# Shaping a minibinder against holo-[acyl-carrier-protein] synthase

The target was holo-[acyl-carrier-protein] synthase from Rickettsia bellii, which attaches the phosphopantetheine arm to acyl carrier protein.

Target sequence: MIIGVGTDIVQIPRIEKIIKLYPEIFPKRILNTEELKKFALLKKESHVTFLAKRFAAKEAISKAFGVGIGRGINFKDITLLNDELGKPIVKIDSLYTQKLPPFNIHLSLSDDYPICVAFVVVEKIIL

Starting 63-residue minibinder: MAIDRFLSFLENNPDATEDEKLERIRELEEEADDNPAEIGYLILAVMAEPREKAIEILRRYLQ

A model of the two together, with the target as the first chain:
């Protein structure tokens, strides 16, 4: 059973401008420790798309749960990683979601400069 | 606190552009005694759409 859907559209040049102004503060606000380790290993020219994808994905995830960022789900509560095939893997551990029945998060990302789009479906796991 | 000053700016300037908001954050950052965590919240507020969500984010931080 689908319990929520969320979408977010990010203008990549907007992320470029903010990173230029706040190259340390902005990533540290969006990314948790695991993601910051991967971010630090990236070539500088890959920083913008890495951040744009995670900003869009985390906004879309919070919308899919119906609460938005800052109401029990924060940016750092969400981890976006990739498996061996490059497929995105989403993990969330927040005060809000710890109280929910088991769920699956399905994430689709697409970026074609200047736009990054995230689409999220959250479904209840039926046992 | 920088968040109080920025919240006043948003409330008094409903037509402010993103560039004007970012410039205001730079001014607040330069005024000393800034907490990097506060600046991070201001940046998130600028990224929020619509403007009402920005005000909501900042007010929750002050609570």
């Amino acid at each position: 059973m689908i319990i929520g859907v969320g979408t977010d559209i990010v203008q990549i040049p907007r992320i470029e401008k903010i990173i230029k102004l706040y190259p340390e503060i902005f990533p540290k606000r969006i990314l948790n420790t695991e993601e910051l380790k991967k971010f630090a290993l990236l070539k500088k020219e890959s920083h913008v798309t890495f951040l744009a994808k995670r900003f869009a994905a985390k906004e879309a995830i919070s919308k899919a749960f119906g609460v938005g960022i800052g109401r029990g789900i924060n940016f750092k509560d969400i981890t976006l990683l990739n498996d061996e095939l490059g497929k995105p893997i989403v993990k969330i551990d927040s005060l809000y979601t710890q109280k929910l029945p088991p769920f699956n998060i399905h994430l689709s990302l697409s970026d074609d400069y200047p736009i990054c789009v995230a689409f999220v479906v959250v479904e209840k796991i039926i046992l | 606190m920088a968040i109080d000053r920025f919240l006043s700016f948003l409330e008094n300037n409903p037509d402010a552009t993103e560039d004007e908001k970012l410039e205001r954050i730079r001014e607040l950052e330069e005024e000393a005694d800034d907490n990097p965590a506060e600046i991070g919240y201001l940046i998130l507020a600028v990224m929020a759409e619509p403007r009402e969500k920005a005000i909501e984010i900042l007010r929750r931080y002050l609570q």

The target's largely helical site combined hydrophobic and aromatic residues, including I18, Y22, F26, F55 and F75, with charged ones such as R14, K17 and R29. All structures and outcomes here were computed, and none was tested experimentally. Changes always refer to the binder, and each mutant was made from the current lead, initially the starting design.

## 1. E56Q and R60Q

On binder helix 4, E56 formed a salt bridge with target R71, while R60 lay against that like-charged arginine and hydrogen-bonded to the backbone of target I69. Predicted affinity was about the same, so the current lead stayed. Q56 grazed target R71, and Q60 hydrogen-bonded to the backbone of target G70. Losing an attraction may have offset losing a repulsion.

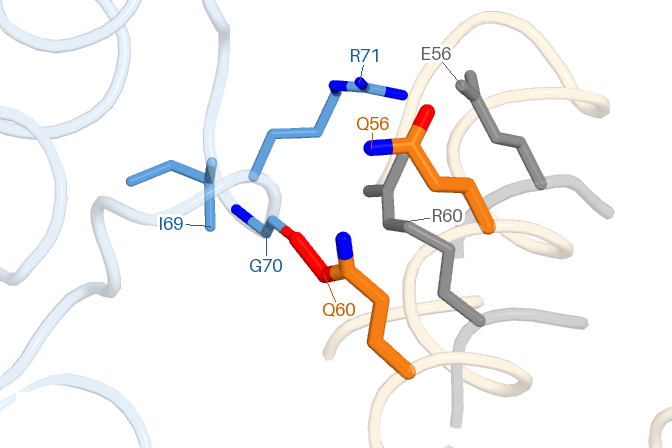
R60Q and E56Q near target I69, G70 and R71, with old side chains gray, new ones orange and target residues blue. In every panel, a dashed line is a polar contact in that particular model; some don't hold up in repeat predictions, and the text doesn't count them.

## 2. R26M, L44F and E56F

R26 on helix 2 brushed target L21 and Y22, L44 on helix 3 rested against target R29 and F75, and E56 paired with target R71. The mutant underperformed in silico and was dropped. It could not be placed reliably, so crowding by the rigid F44 ring is only one possible cause.

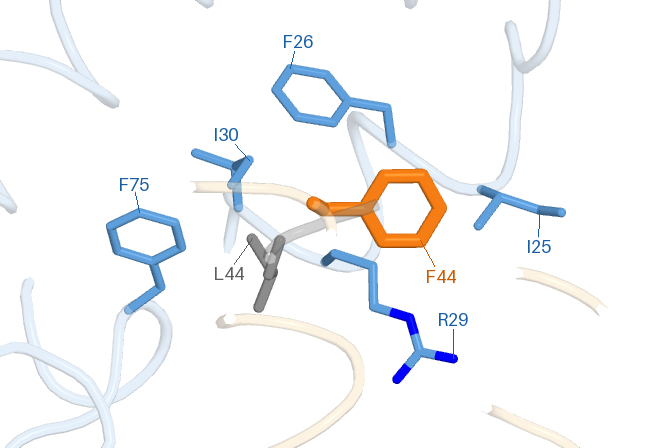
L44F beside target R29, I30 and F75.

## 3. E56Q and R60Y

Both charged neighbours of target R71 were replaced again. The ranking held steady, and neither change was kept. Q56 leaned on target R71, and Y60 on target G70 and R71, suggesting that this salt bridge was dispensable.

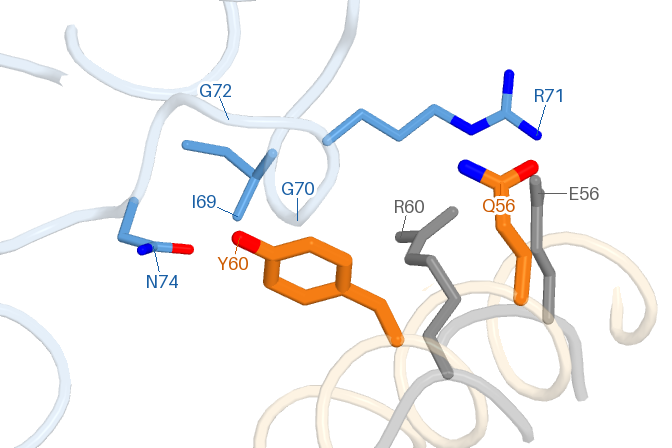
R60Y and E56Q near target G70 and R71.

## 4. A37E and L44A

On helix 3, A37 made a backbone hydrogen bond with target R29, and L44 contacted target R29 and F75. Together the changes were expected to reduce affinity and were discarded. No dependable pose emerged, but alanine may have been too short to cover target F75.

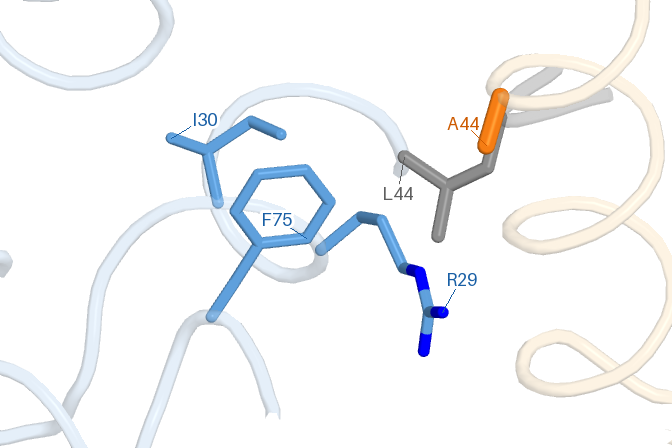
L44A with target R29, I30 and F75.

## 5. Y41W and L44M

Y41 and L44 both lay against target R29, with L44 also reaching target F75. The mutant ranked level with the current lead, which stayed. Those contacts persisted and M44 added target I30, so a flexible hydrophobic chain seemed an adequate substitute.

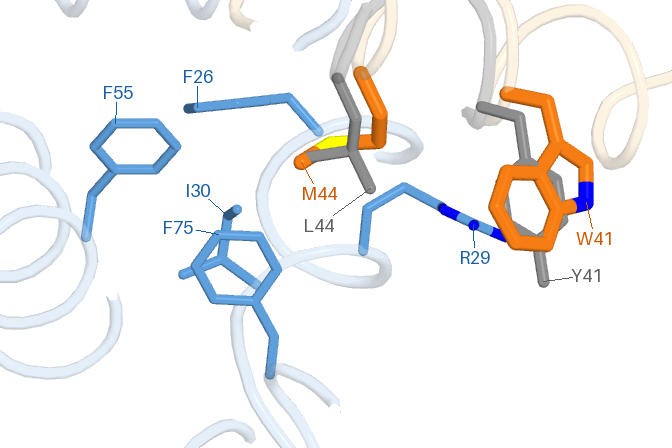
L44M and Y41W near target R29, I30 and F75.

## 6. E29K and R60K

E29 on helix 2 skimmed target Y22 and I25, while R60 engaged target I69 and R71. Predicted affinity hardly moved, and the pair was set aside. K29 settled against target I25 and binder L22 and I25 engaged target Y22, but K60 only brushed target G70. Contacts lost elsewhere, with target R14, K17 and I25, may have helped cancel the gains.

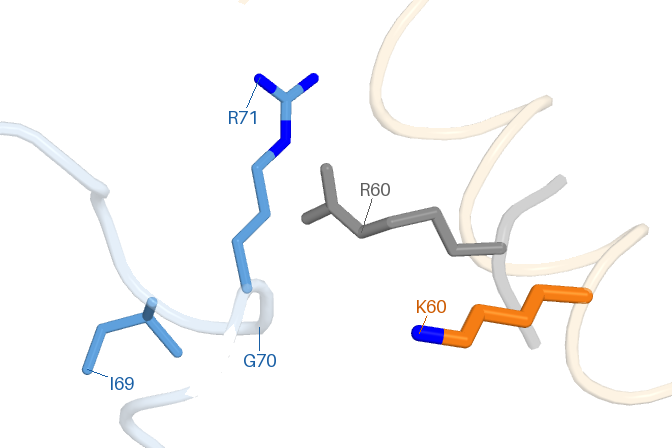
R60K beside target I69, G70 and R71.

## 7. E29W, M47W and R60W

M47 on helix 3 nestled among target R14, I18 and F55, E29 lay near target Y22, and R60 met target R71. The modelled interface deteriorated, and the mutant was rejected. Its placement was uncertain, though tryptophan plausibly overfilled the space that methionine had occupied.

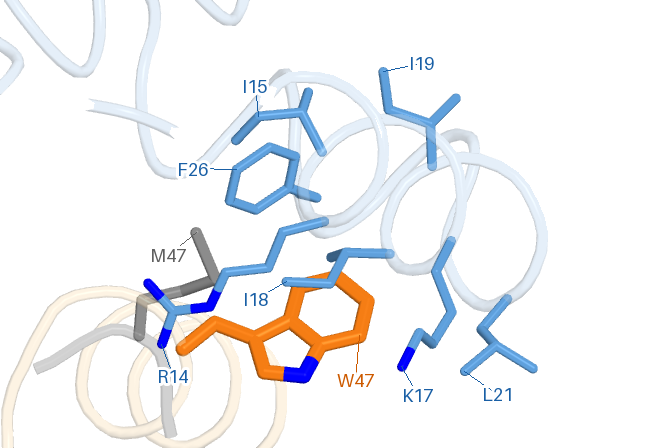
M47W laid onto the earlier pose, near target R14, I18 and F26.

## 8. I25L, L28I and E29K

On helix 2, binder I25 and E29 only grazed target Y22, and L28 had no steady target partner. This mutant ranked higher and became the current lead. L25 and K29 both pressed against target Y22, although a salt bridge to target K17 and a hydrogen bond to target R14 disappeared. I28 stayed off the interface. Leucine and lysine's hydrocarbon stem may have covered the ring better, but no change was tested alone.

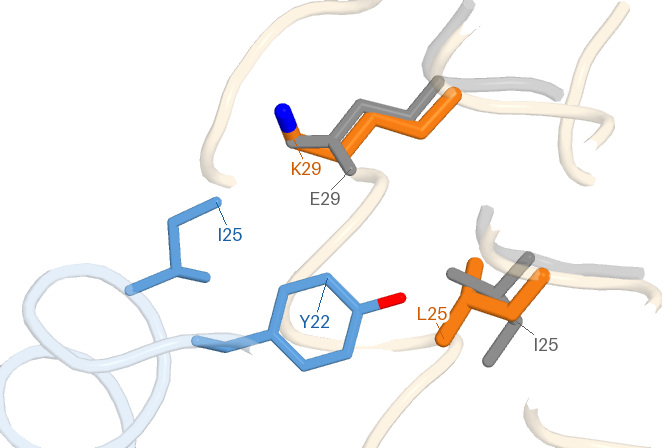
E29K and I25L with target Y22 and I25.

## 9. L25Q and A48G

L25 sat against target Y22, and A48 on helix 3 lightly touched target R14. Predicted affinity was far lower, so neither change survived. The model found no convincing arrangement. Polar glutamine may have suited the ring poorly, and glycine can destabilize a helix.

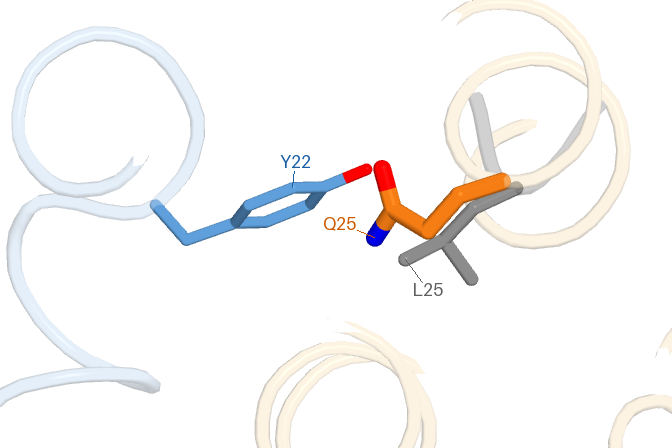
L25Q laid onto the earlier pose, beside target Y22.

## 10. L25I, R26M and I39V

L25 and I39 both contacted target Y22, which R26 brushed, and I39 also met target I25. The mutant ranked far lower and was abandoned. No reliable pose was available to explain this, but reshaping three neighbours of target Y22 may have loosened the fit, even though two changes were conservative.

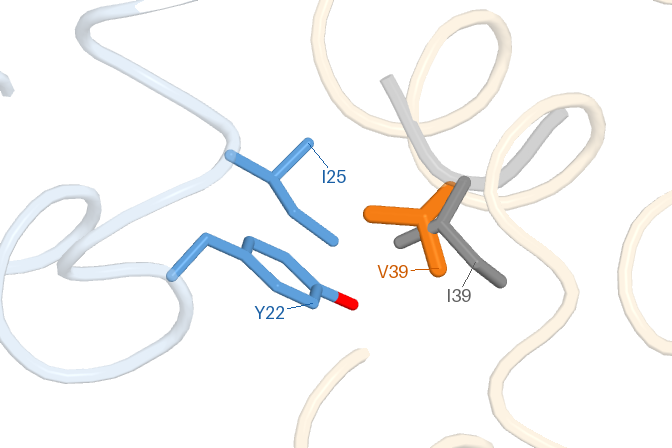
I39V near target Y22 and I25.

## 11. L25A and R60N

L25 leaned on target Y22, while R60 contacted target I69, G70 and R71. The pair underperformed badly in silico and was dropped. The binding geometry was unresolved. Since several earlier replacements of R60 had been tolerated, shortening L25 seems the likelier cause.

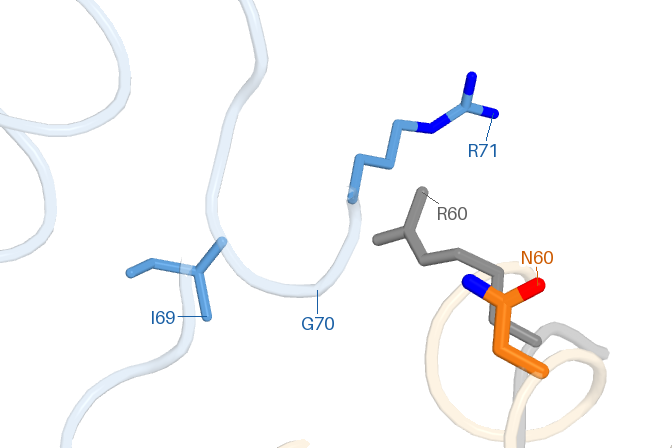
R60N beside target I69, G70 and R71.

## 12. L44V and M47L

L44 touched target R29 and F75, while M47 sat among target R14, I18, F26 and F55. The modelled interface improved, and both changes joined the current lead. V44 and L47 kept those partners, and L47 added target I15. Binder I43 reached target I18, while V46 gained a backbone hydrogen bond and E49 a salt bridge, both with target R14. Compact, branched side chains may have seated helix 3 more snugly.

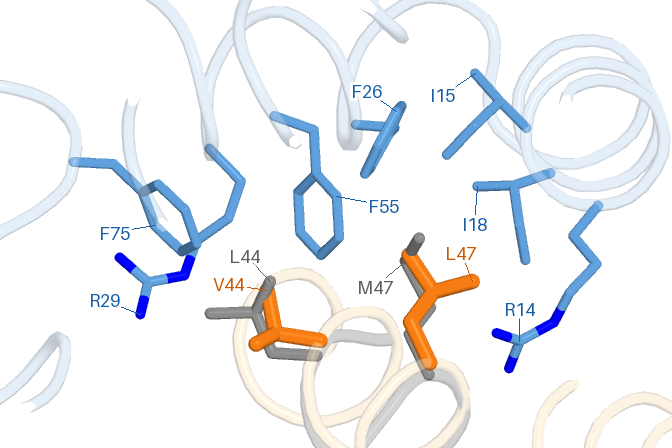
M47L and L44V among target R14, I15, I18, F55 and F75.

## 13. L22I and G40D

L22 on helix 2 rested on target K17, I18 and L21, and G40 on helix 3 just reached target I25 and R29. These changes were expected to reduce affinity sharply and were not kept. No trustworthy pose resulted. Aspartate may have forced bulk and charge into a tight gap, or isoleucine's branching may have fitted poorly.

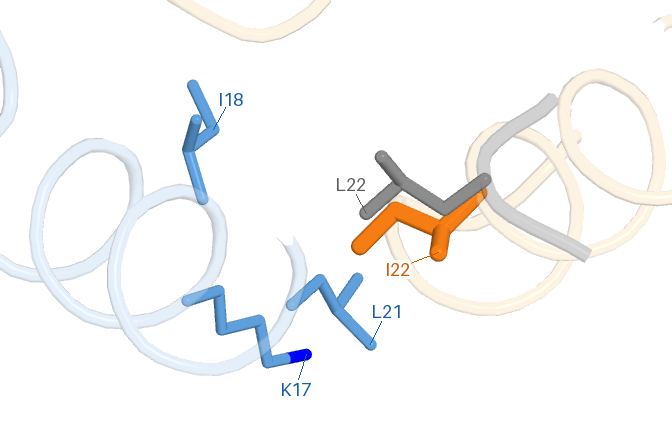
L22I with target K17, I18 and L21.

## 14. A45L and A48K

Neither alanine on helix 3 had a steady target contact. The mutant outperformed the current lead in silico and replaced it. K48 lay against target E59 and formed a salt bridge with it, a plausible source of the gain, although L45 might have helped without touching the target. Elsewhere, binder L22 and R26 gained backbone hydrogen bonds to target Y22, while some packing was lost, including that of L25 against the same residue.

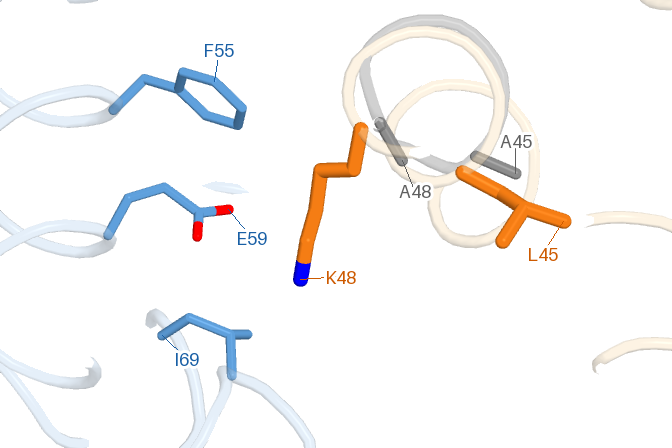
A48K and A45L near target F55, E59 and I69.

## 15. V46I and E49Y

By now V46 only skimmed target R14, and E49, in the loop after helix 3, had no lasting target partner. Predicted affinity was higher, making this the current lead. Neither new side chain gained a contact, although binder L25 returned to target Y22. The local contacts did not explain the improvement.

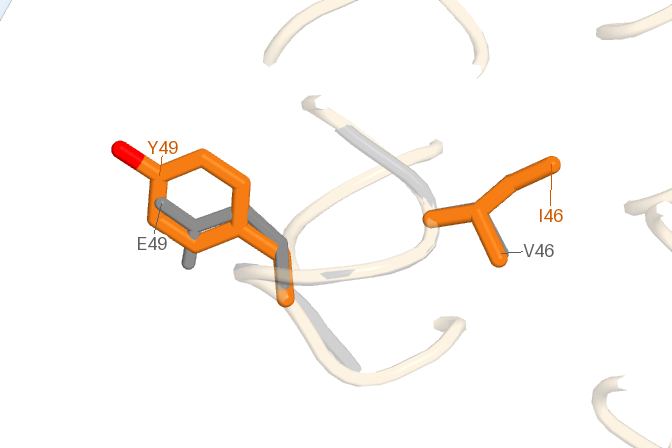
V46I and E49Y, with no target residue close enough to draw.

## 16. L22M, G40I and L47Y

L22 contacted target I18 and Y22, G40 lay close to target I25 and R29, and L47 sat among target R14, I15, I18, F26 and F55. The modelled interface deteriorated greatly, and the current lead stood. The mutant could not be positioned with confidence, but extra bulk at position 40 or 47 may have kept helix 3 from seating.

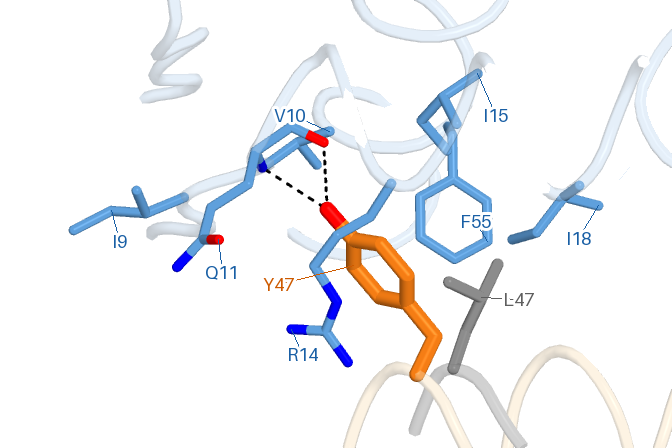
L47Y laid onto the earlier pose, near target R14, I15, I18 and F55.

## The best design and what the target favors

Mutant 15 was the best overall and ranked far higher than the start, with a confidently predicted interface. It carried I25L, L28I, E29K, L44V, A45L, V46I, M47L, A48K and E49Y.

Final sequence: MAIDRFLSFLENNPDATEDEKLERLREIKEEADDNPAEIGYLIVLILKYPREKAIEILRRYLQ

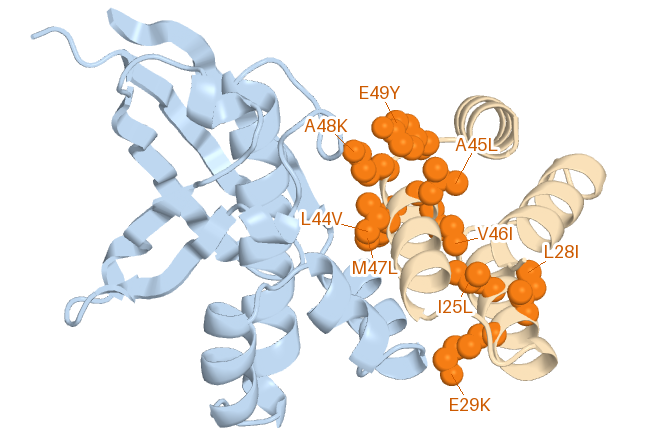
The final complex, with the target pale blue, the binder pale orange and side chains that differ from the start as orange spheres.

The predictions favored medium-sized aliphatic side chains on binder helix 3: I43 against target I18, Y22 and F26, V44 against target F55 and F75, and L47 among target I15, I18, F26 and F55. They also favored surrounding target Y22 with binder L25, K29 and I39, while binder L22 covered target I18. Complementary charges completed the interface, with binder E18, D19 and K48 pairing with target R14, K17 and E59, respectively. Changes on helix 4 brought no predicted gain.

Because changes always came in groups, the warnings remain inferences. The predictions favored keeping leucine at binder positions 22 and 25 and glycine at 40, and avoiding aromatic rings at 44 and 47 or a side chain as small as alanine at 44.